# Side chain by side chain: a nanobody against a zinc ribbon protein

An arginine on a strand, long and positively charged at its tip, is a useful landmark on our target, a zinc ribbon domain-containing protein from Streptomycetaceae. The site around it takes in strands, loops and part of a helix.

Target sequence: MPVRYRAACPDCRASFELTPGALRLAIGASRRTTFYSFTCPECGAAVRKPAGERIVELLSGGGVSTLRLHPTTS

Starting binder, a nanobody (VHH): QVQLVESGGGSVQAGGSLRLSCAASGSLLVIVSMGWYRQAPGKQRELVAAIDIHGKTDYADFVKGRFTISRDNAKNTVYLQMNSLKPEDTAVYYCKAAEFVLDDDDYDYNYWGQGTQVTVSS

The two are predicted to dock like this:
Amino acid sequence: MPVRYRAACPDCRASFELTPGALRLAIGASRRTTFYSFTCPECGAAVRKPAGERIVELLSGGGVSTLRLHPTTS
Amino acid sequence: QVQLVESGGGSVQAGGSLRLSCAASGSLLVIVSMGWYRQAPGKQRELVAAIDIHGKTDYADFVKGRFTISRDNAKNTVYLQMNSLKPEDTAVYYCKAAEFVLDDDDYDYNYWGQGTQVTVSS
């Protein structure tokens, strides 16, 4: 059974479940450039929120597509 | 809408063993941690053991290797194997599950079971 994340839309306030495929994780050089994103399934709003280390671990561990925005040491 | 179903409690003589089970039913949401707390009469509820989605465990000092927590992520079920039980382990044991929520503050929403009695007689 696939992992699902409970999320809420800040624009329409709907609450819903997202599969890992509905989320994107961007990891930048700093905390300010590290965020996750999704499109609200109810209203279509593009949602982007900062992702701290805990969020990064939980999303990447669940199979969310991850994009590195800046070169970093491996 | 997550419900926790506890089982495995009961009475046992000192030195004995019990295995507690707690299944989370309902939506198959990300349950980032599950664990057991206990409360004896006149005492505050205290952590016994917890395990996160990656299998990292956290045990209270009083466990001293006597209890083992494990988790079946496919079933959203946590188990507590309690060995070498002592009368001071007598308490109501509560299952806890924390659901990860992507909301304004990205917080854990906690669910609690109703509790299962564990009684250890000398």

Residues are numbered sequentially along each chain, without an antibody numbering scheme, and CDR1, CDR2 and CDR3 are the nanobody's variable loops. Nothing here is measured: structures and binding effects alike are computational predictions. Each mutant is made from, and compared with, the best design so far, called the working design.

## Asp106Tyr

With Asp106Tyr in CDR3, the binder may well bind the target less avidly, according to the prediction. A small acidic side chain gives way to a large, neutral aromatic one. Neither version can be placed reliably on the target, so there are no contacts to explain the result. The starting sequence remains the working design.

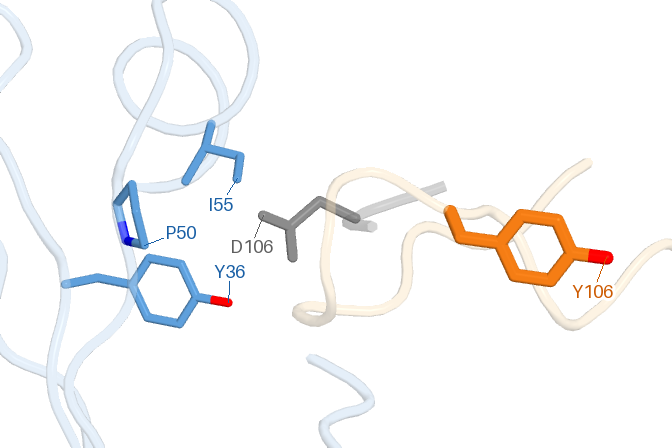
Binder change Asp106Tyr, with the old side chain in gray, the new one in orange, and target residues Tyr36, Pro50 and Ile55 in blue. Here and below, any dashes link polar atoms that lie close in one sampled model; the text follows the consensus of the predictions, so the two can differ.

## Phe100Leu

Phe100Leu in the binder's CDR3 is expected to raise affinity for the target. With phenylalanine, the model has no dependable arrangement for the complex. With leucine it finds one, in which Leu100 rests against Ile55 and Leu58 on the target's helix. A branched aliphatic side chain plausibly fits these hydrophobic neighbours better than a rigid ring does. Leu100 joins the working design.

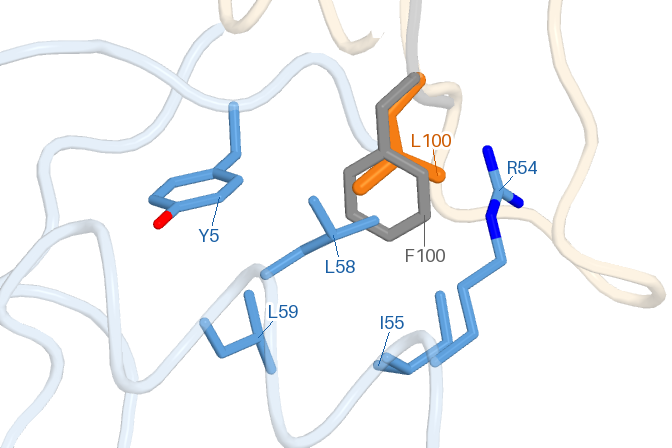
Binder change Phe100Leu, with target residues Tyr5, Arg54, Ile55, Leu58 and Leu59.

## Val30Leu

Val30Leu, in CDR1, seems to help predicted binding. Valine and leucine both touch the target's Val3 and Tyr5, and both make a backbone-to-backbone hydrogen bond with its Arg4.

The new contacts appear in CDR3, where binder Asp104 gains a backbone hydrogen bond to target Lys49 and binder Asp106 settles against target Tyr36. The longer side chain may adjust how the whole nanobody sits. Leu30 is carried forward.

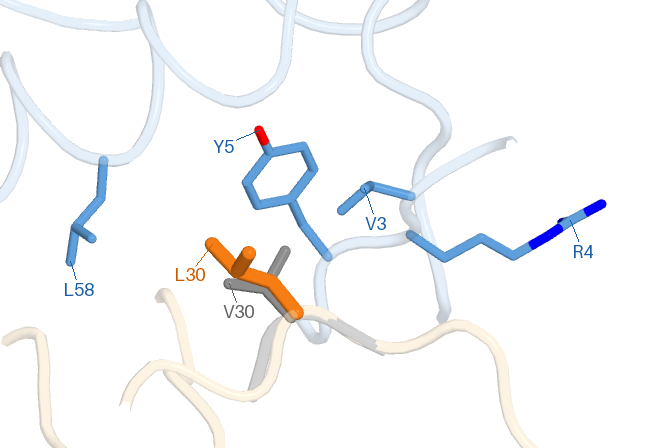
Binder change Val30Leu beside the target's Val3, Arg4, Tyr5 and Leu58.

## Glu99Gly

For predicted binding to the target, Glu99Gly is very harmful. In the working design, Glu99 of CDR3 lies along the target's Arg6 and forms a salt bridge with it, a pairing of opposite charges. Glycine offers neither charge nor side-chain surface, and the mutant has no reliable placement. Added loop flexibility could also contribute. Glu99 stays.

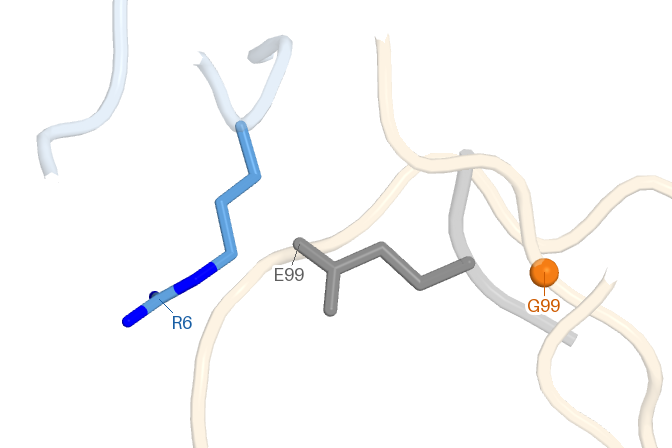
Binder change Glu99Gly next to the target's Arg6.

## Leu102Phe

When Leu102Phe is introduced, the modelled complex is much weaker. Leu102 of CDR3 does two jobs: its side chain nestles among the target's Tyr5, Ala7, Leu23 and Tyr36, while its backbone hydrogen-bonds to that of target Arg6 and Ala8.

With phenylalanine, the model no longer settles on a binding arrangement. Both residues are hydrophobic, so size or shape is the likely problem. The change is dropped.

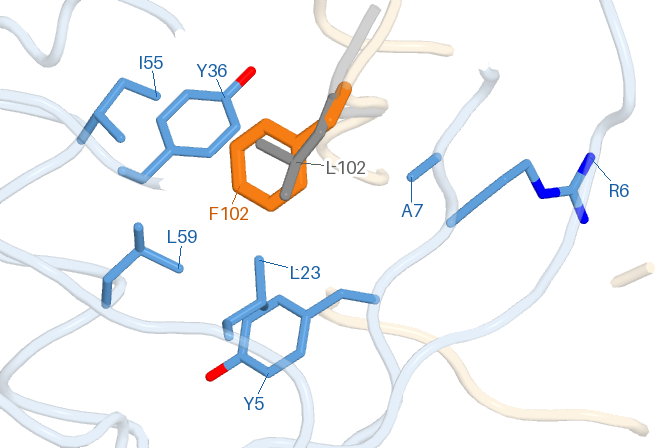
Binder change Leu102Phe among target residues including Tyr5, Ala7, Leu23 and Tyr36.

## Leu102Gly

With Leu102Gly, the binder is predicted to hold the target far less avidly. Glycine could in principle keep the backbone hydrogen bonds, but it has nothing to put against target Leu23 and Tyr36, and the binder's position becomes uncertain. Together with the phenylalanine result, this suggests a space that needs filling and is about the size of leucine. The working design keeps Leu102.

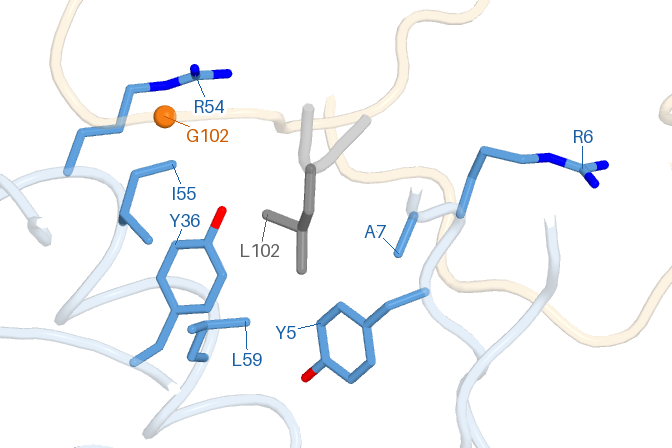
Binder change Leu102Gly, laid onto the working design's pose, with target residues including Tyr5, Ala7 and Tyr36.

## Leu30Pro

Leu30Pro in the binder is expected to lower affinity sharply. Leu30 contacts target Val3 and Tyr5 and pairs with the backbone of Arg4, whereas the proline mutant yields no trustworthy complex. Proline lacks an amide hydrogen and restricts backbone geometry, so it probably disturbs that pairing as well as removing leucine's reach. Leu30 is retained.

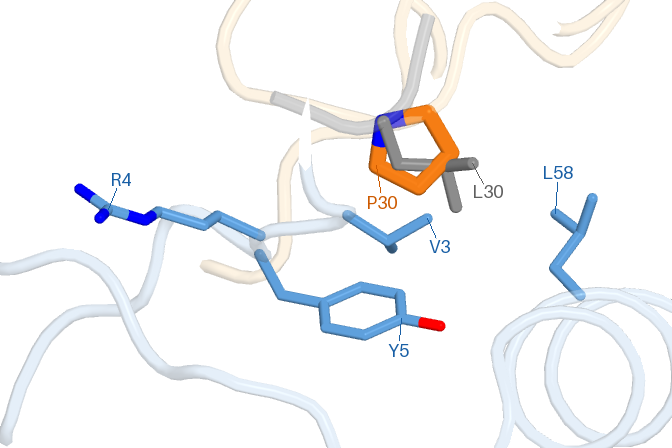
Binder change Leu30Pro, with the target's Val3, Arg4, Tyr5 and Leu58.

## Asp108Glu

Asp108Glu, in CDR3, seems to hurt computed binding. Either acid forms a salt bridge with Arg54 on the target's helix, but glutamate is one methylene longer. Elsewhere, binder His54 gains contact with target Gly61, while binder Glu99 loses its packing against target Arg6.

One reading is that keeping the salt bridge with a longer side chain nudges the rest of the interface. Asp108 stays.

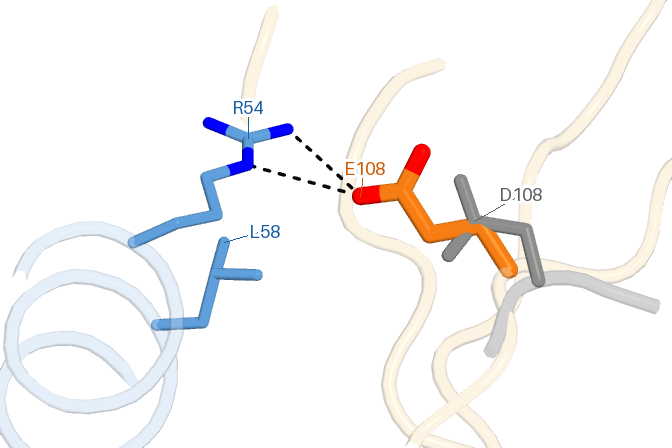
Binder change Asp108Glu near target Arg54 and Leu58.

## Leu30Trp

For binding to the target, Leu30Trp is predicted to be very harmful. Leucine's contacts with target Val3, Arg4 and Tyr5 give way to a complex that cannot be modelled with confidence. Tryptophan's double ring is probably too bulky for a place that accepts valine and favors leucine. The working design is unchanged.

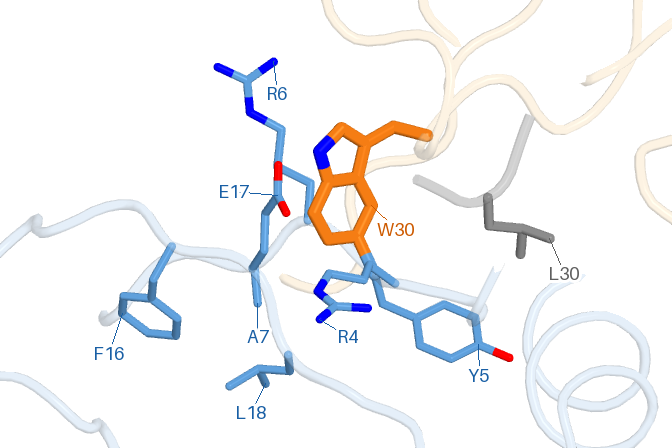
Binder change Leu30Trp, with target residues including Arg4, Tyr5, Phe16 and Glu17.

## Leu100Tyr

When Leu100Tyr is introduced, the computed complex is far weaker. The leucine that meets target Ile55 and Leu58 is gone, and so is any well-defined placement. Phenylalanine and tyrosine have now both fared worse than leucine here, which supports the idea that an aromatic ring fits poorly against this part of the helix. Leu100 remains.

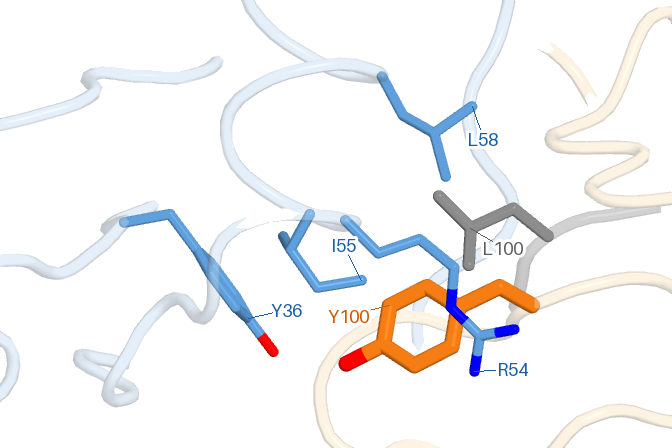
Binder change Leu100Tyr beside target Tyr36, Arg54, Ile55 and Leu58.

## Val32Leu

With Val32Leu in CDR1, the binder may well bind much less avidly, the model suggests. Val32 leans on the target's Leu58, and with leucine in its place no convincing arrangement emerges. The same substitution is favorable at position 30, but here there may be no room for an extra carbon. Val32 is kept.

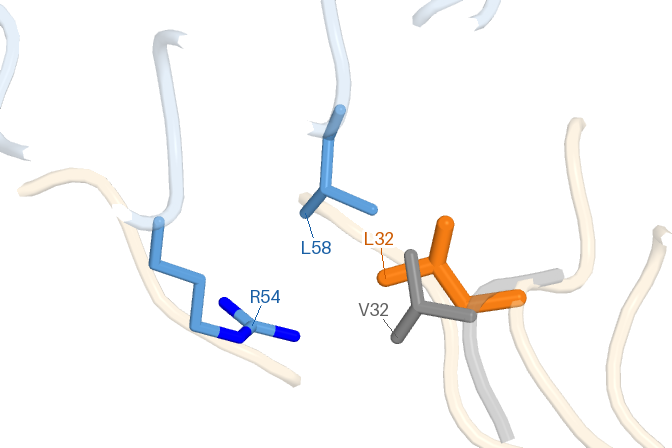
Binder change Val32Leu, with the target's Arg54 and Leu58.

## Asp106Leu

Asp106Leu in the binder is expected to lower affinity greatly. In the working design, Asp106 hydrogen-bonds to target Tyr36 and sits against both that ring and Ile55. Leucine has a similar branched shape but cannot make a side-chain hydrogen bond, and the mutant's docking is uncertain.

Tyrosine is also unfavorable here, in the starting sequence, so a small polar acid appears to suit the position. Asp106 stays.

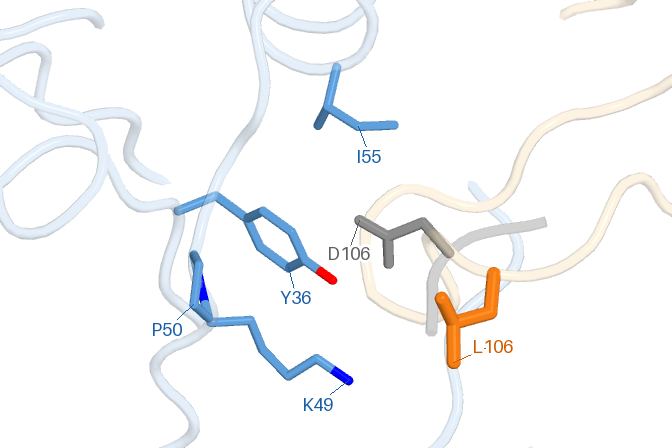
Binder change Asp106Leu, laid onto the working design's pose, with target Tyr36, Lys49, Pro50 and Ile55.

## Glu99Gln

Glu99Gln seems to hurt binding in the model. Glutamine keeps roughly glutamate's shape without its charge, so the salt bridge and packing with target Arg6 are replaced by a hydrogen bond. Binder Asp104 also loses its backbone hydrogen bond to target Lys49.

The setback is smaller than with glycine, suggesting that a neutral polar partner for Arg6 does part of the job and a charged one does it better. Glu99 is retained.

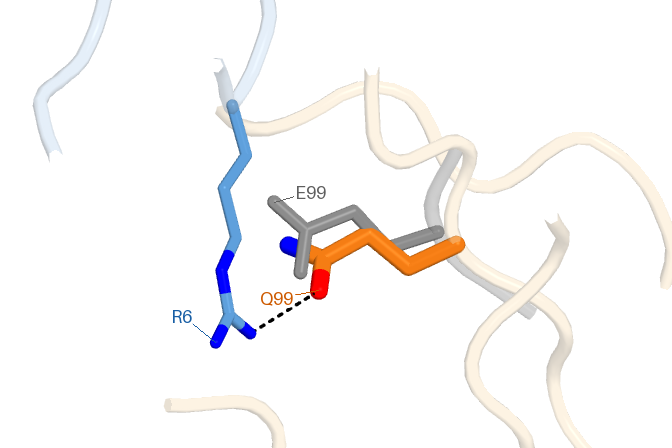
Binder change Glu99Gln alongside target Arg6.

## Leu29Ala

For predicted binding to the target, Leu29Ala is beneficial. Leu29 of CDR1 lies against target Arg4 and Glu17, whereas alanine touches Arg6. Binder Leu30 and Ile53 both gain contact with target Leu58. In exchange, binder Leu28 loses its backbone hydrogen bond with target Arg4, and binder Val101 no longer rests on Arg6.

Trimming the side chain may let the loops settle closer to the helix, although the contacts do not show which shift matters most. Ala29 enters the working design.

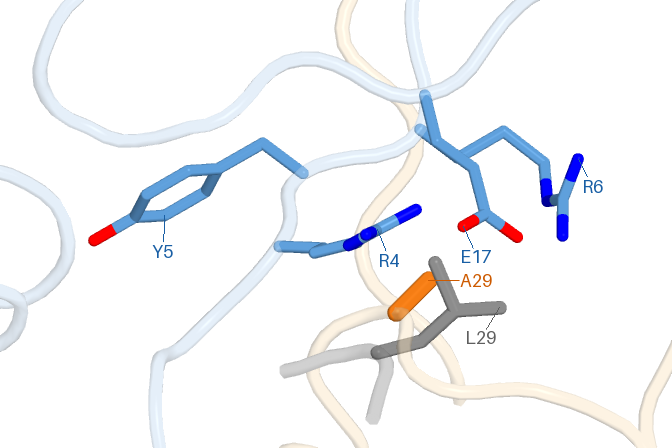
Binder change Leu29Ala, with target Arg4, Tyr5, Arg6 and Glu17.

## His54Tyr

When His54Tyr is introduced in CDR2, the predicted complex is about as tight as before. Binder His54 lies against target Glu57 and hydrogen-bonds to it, while tyrosine only grazes Glu57 and Leu58. That hydrogen bond apparently contributes little, perhaps because water can take its place. With no clear gain, the working design keeps His54.

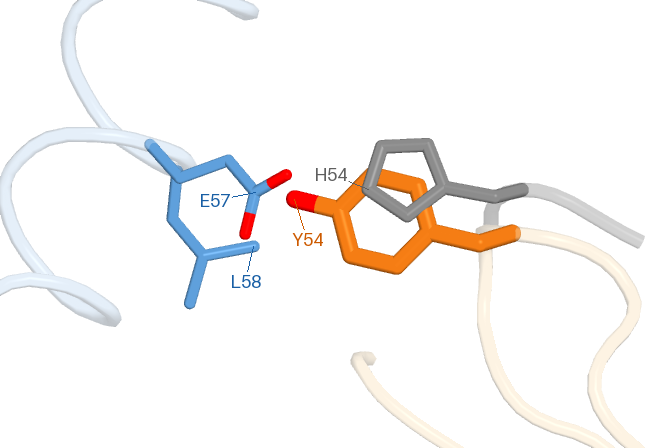
Binder change His54Tyr near the target's Glu57 and Leu58.

## Leu30Gly

With Leu30Gly, the binder is predicted to bind far less avidly. Leu30 now touches both Tyr5 on the target's strand and Leu58 on its helix, and hydrogen-bonds to the backbone of Arg4. Glycine merely brushes Arg4, and binder Asp104 loses a salt bridge with target Lys49.

Across valine, proline, tryptophan and glycine, the likeliest lesson is that this position needs a medium-sized hydrophobic side chain on a backbone able to pair with the target. Leu30 stays.

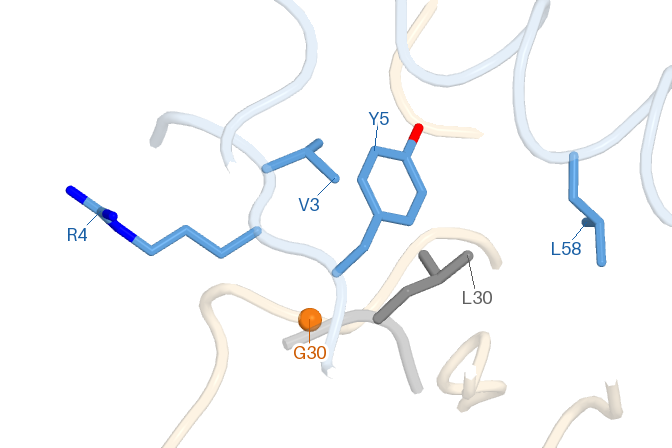
Binder change Leu30Gly, with target Val3, Arg4, Tyr5 and Leu58.

## The resulting design

The best design overall carries Phe100Leu, Val30Leu and Leu29Ala. It is predicted to bind far better than the starting nanobody, although confidence in its modelled interface is only moderate.

Final sequence: QVQLVESGGGSVQAGGSLRLSCAASGSLALIVSMGWYRQAPGKQRELVAAIDIHGKTDYADFVKGRFTISRDNAKNTVYLQMNSLKPEDTAVYYCKAAELVLDDDDYDYNYWGQGTQVTVSS

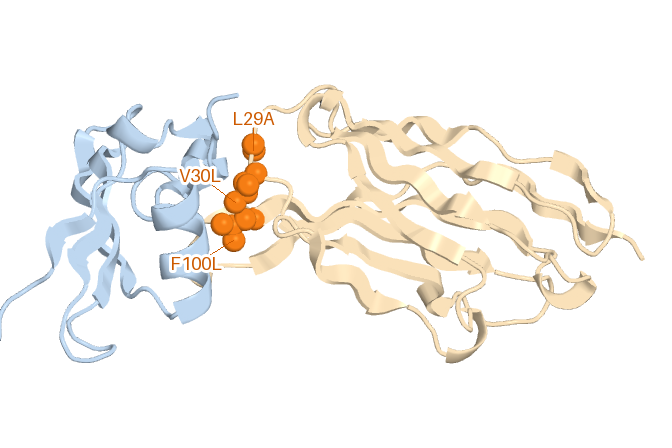
The whole final complex, with the target in pale blue, the binder in pale orange, and the changed side chains Ala29, Leu30 and Leu100 as orange spheres.

## What this target wants from a binder

The predictions favor a hydrophobic core of well-fitted aliphatic side chains. Binder Leu30, Val32, Ile53 and Leu100 gather around target Leu58, and binder Leu102 fills the space by target Ala7, Leu23 and Tyr36. Positions 30 and 102 also hydrogen-bond to the target's backbone, and at position 29 the smaller alanine is preferred to leucine.

Around that core, they favor acids on the binder: Glu99 for target Arg6, Asp106 for target Tyr36, and the short Asp108 for target Arg54. Binder Asp104 pairs with target Lys49, although, like Ile53, it is never varied. Binder position 54 accepts either histidine or tyrosine.

The changes to avoid, on these predictions, are aromatic rings at binder positions 30, 100, 102 and 106, glycine at 30, 99 and 102, proline at 30, a longer side chain at 32 or 108, and loss of the acid at 99 or 106.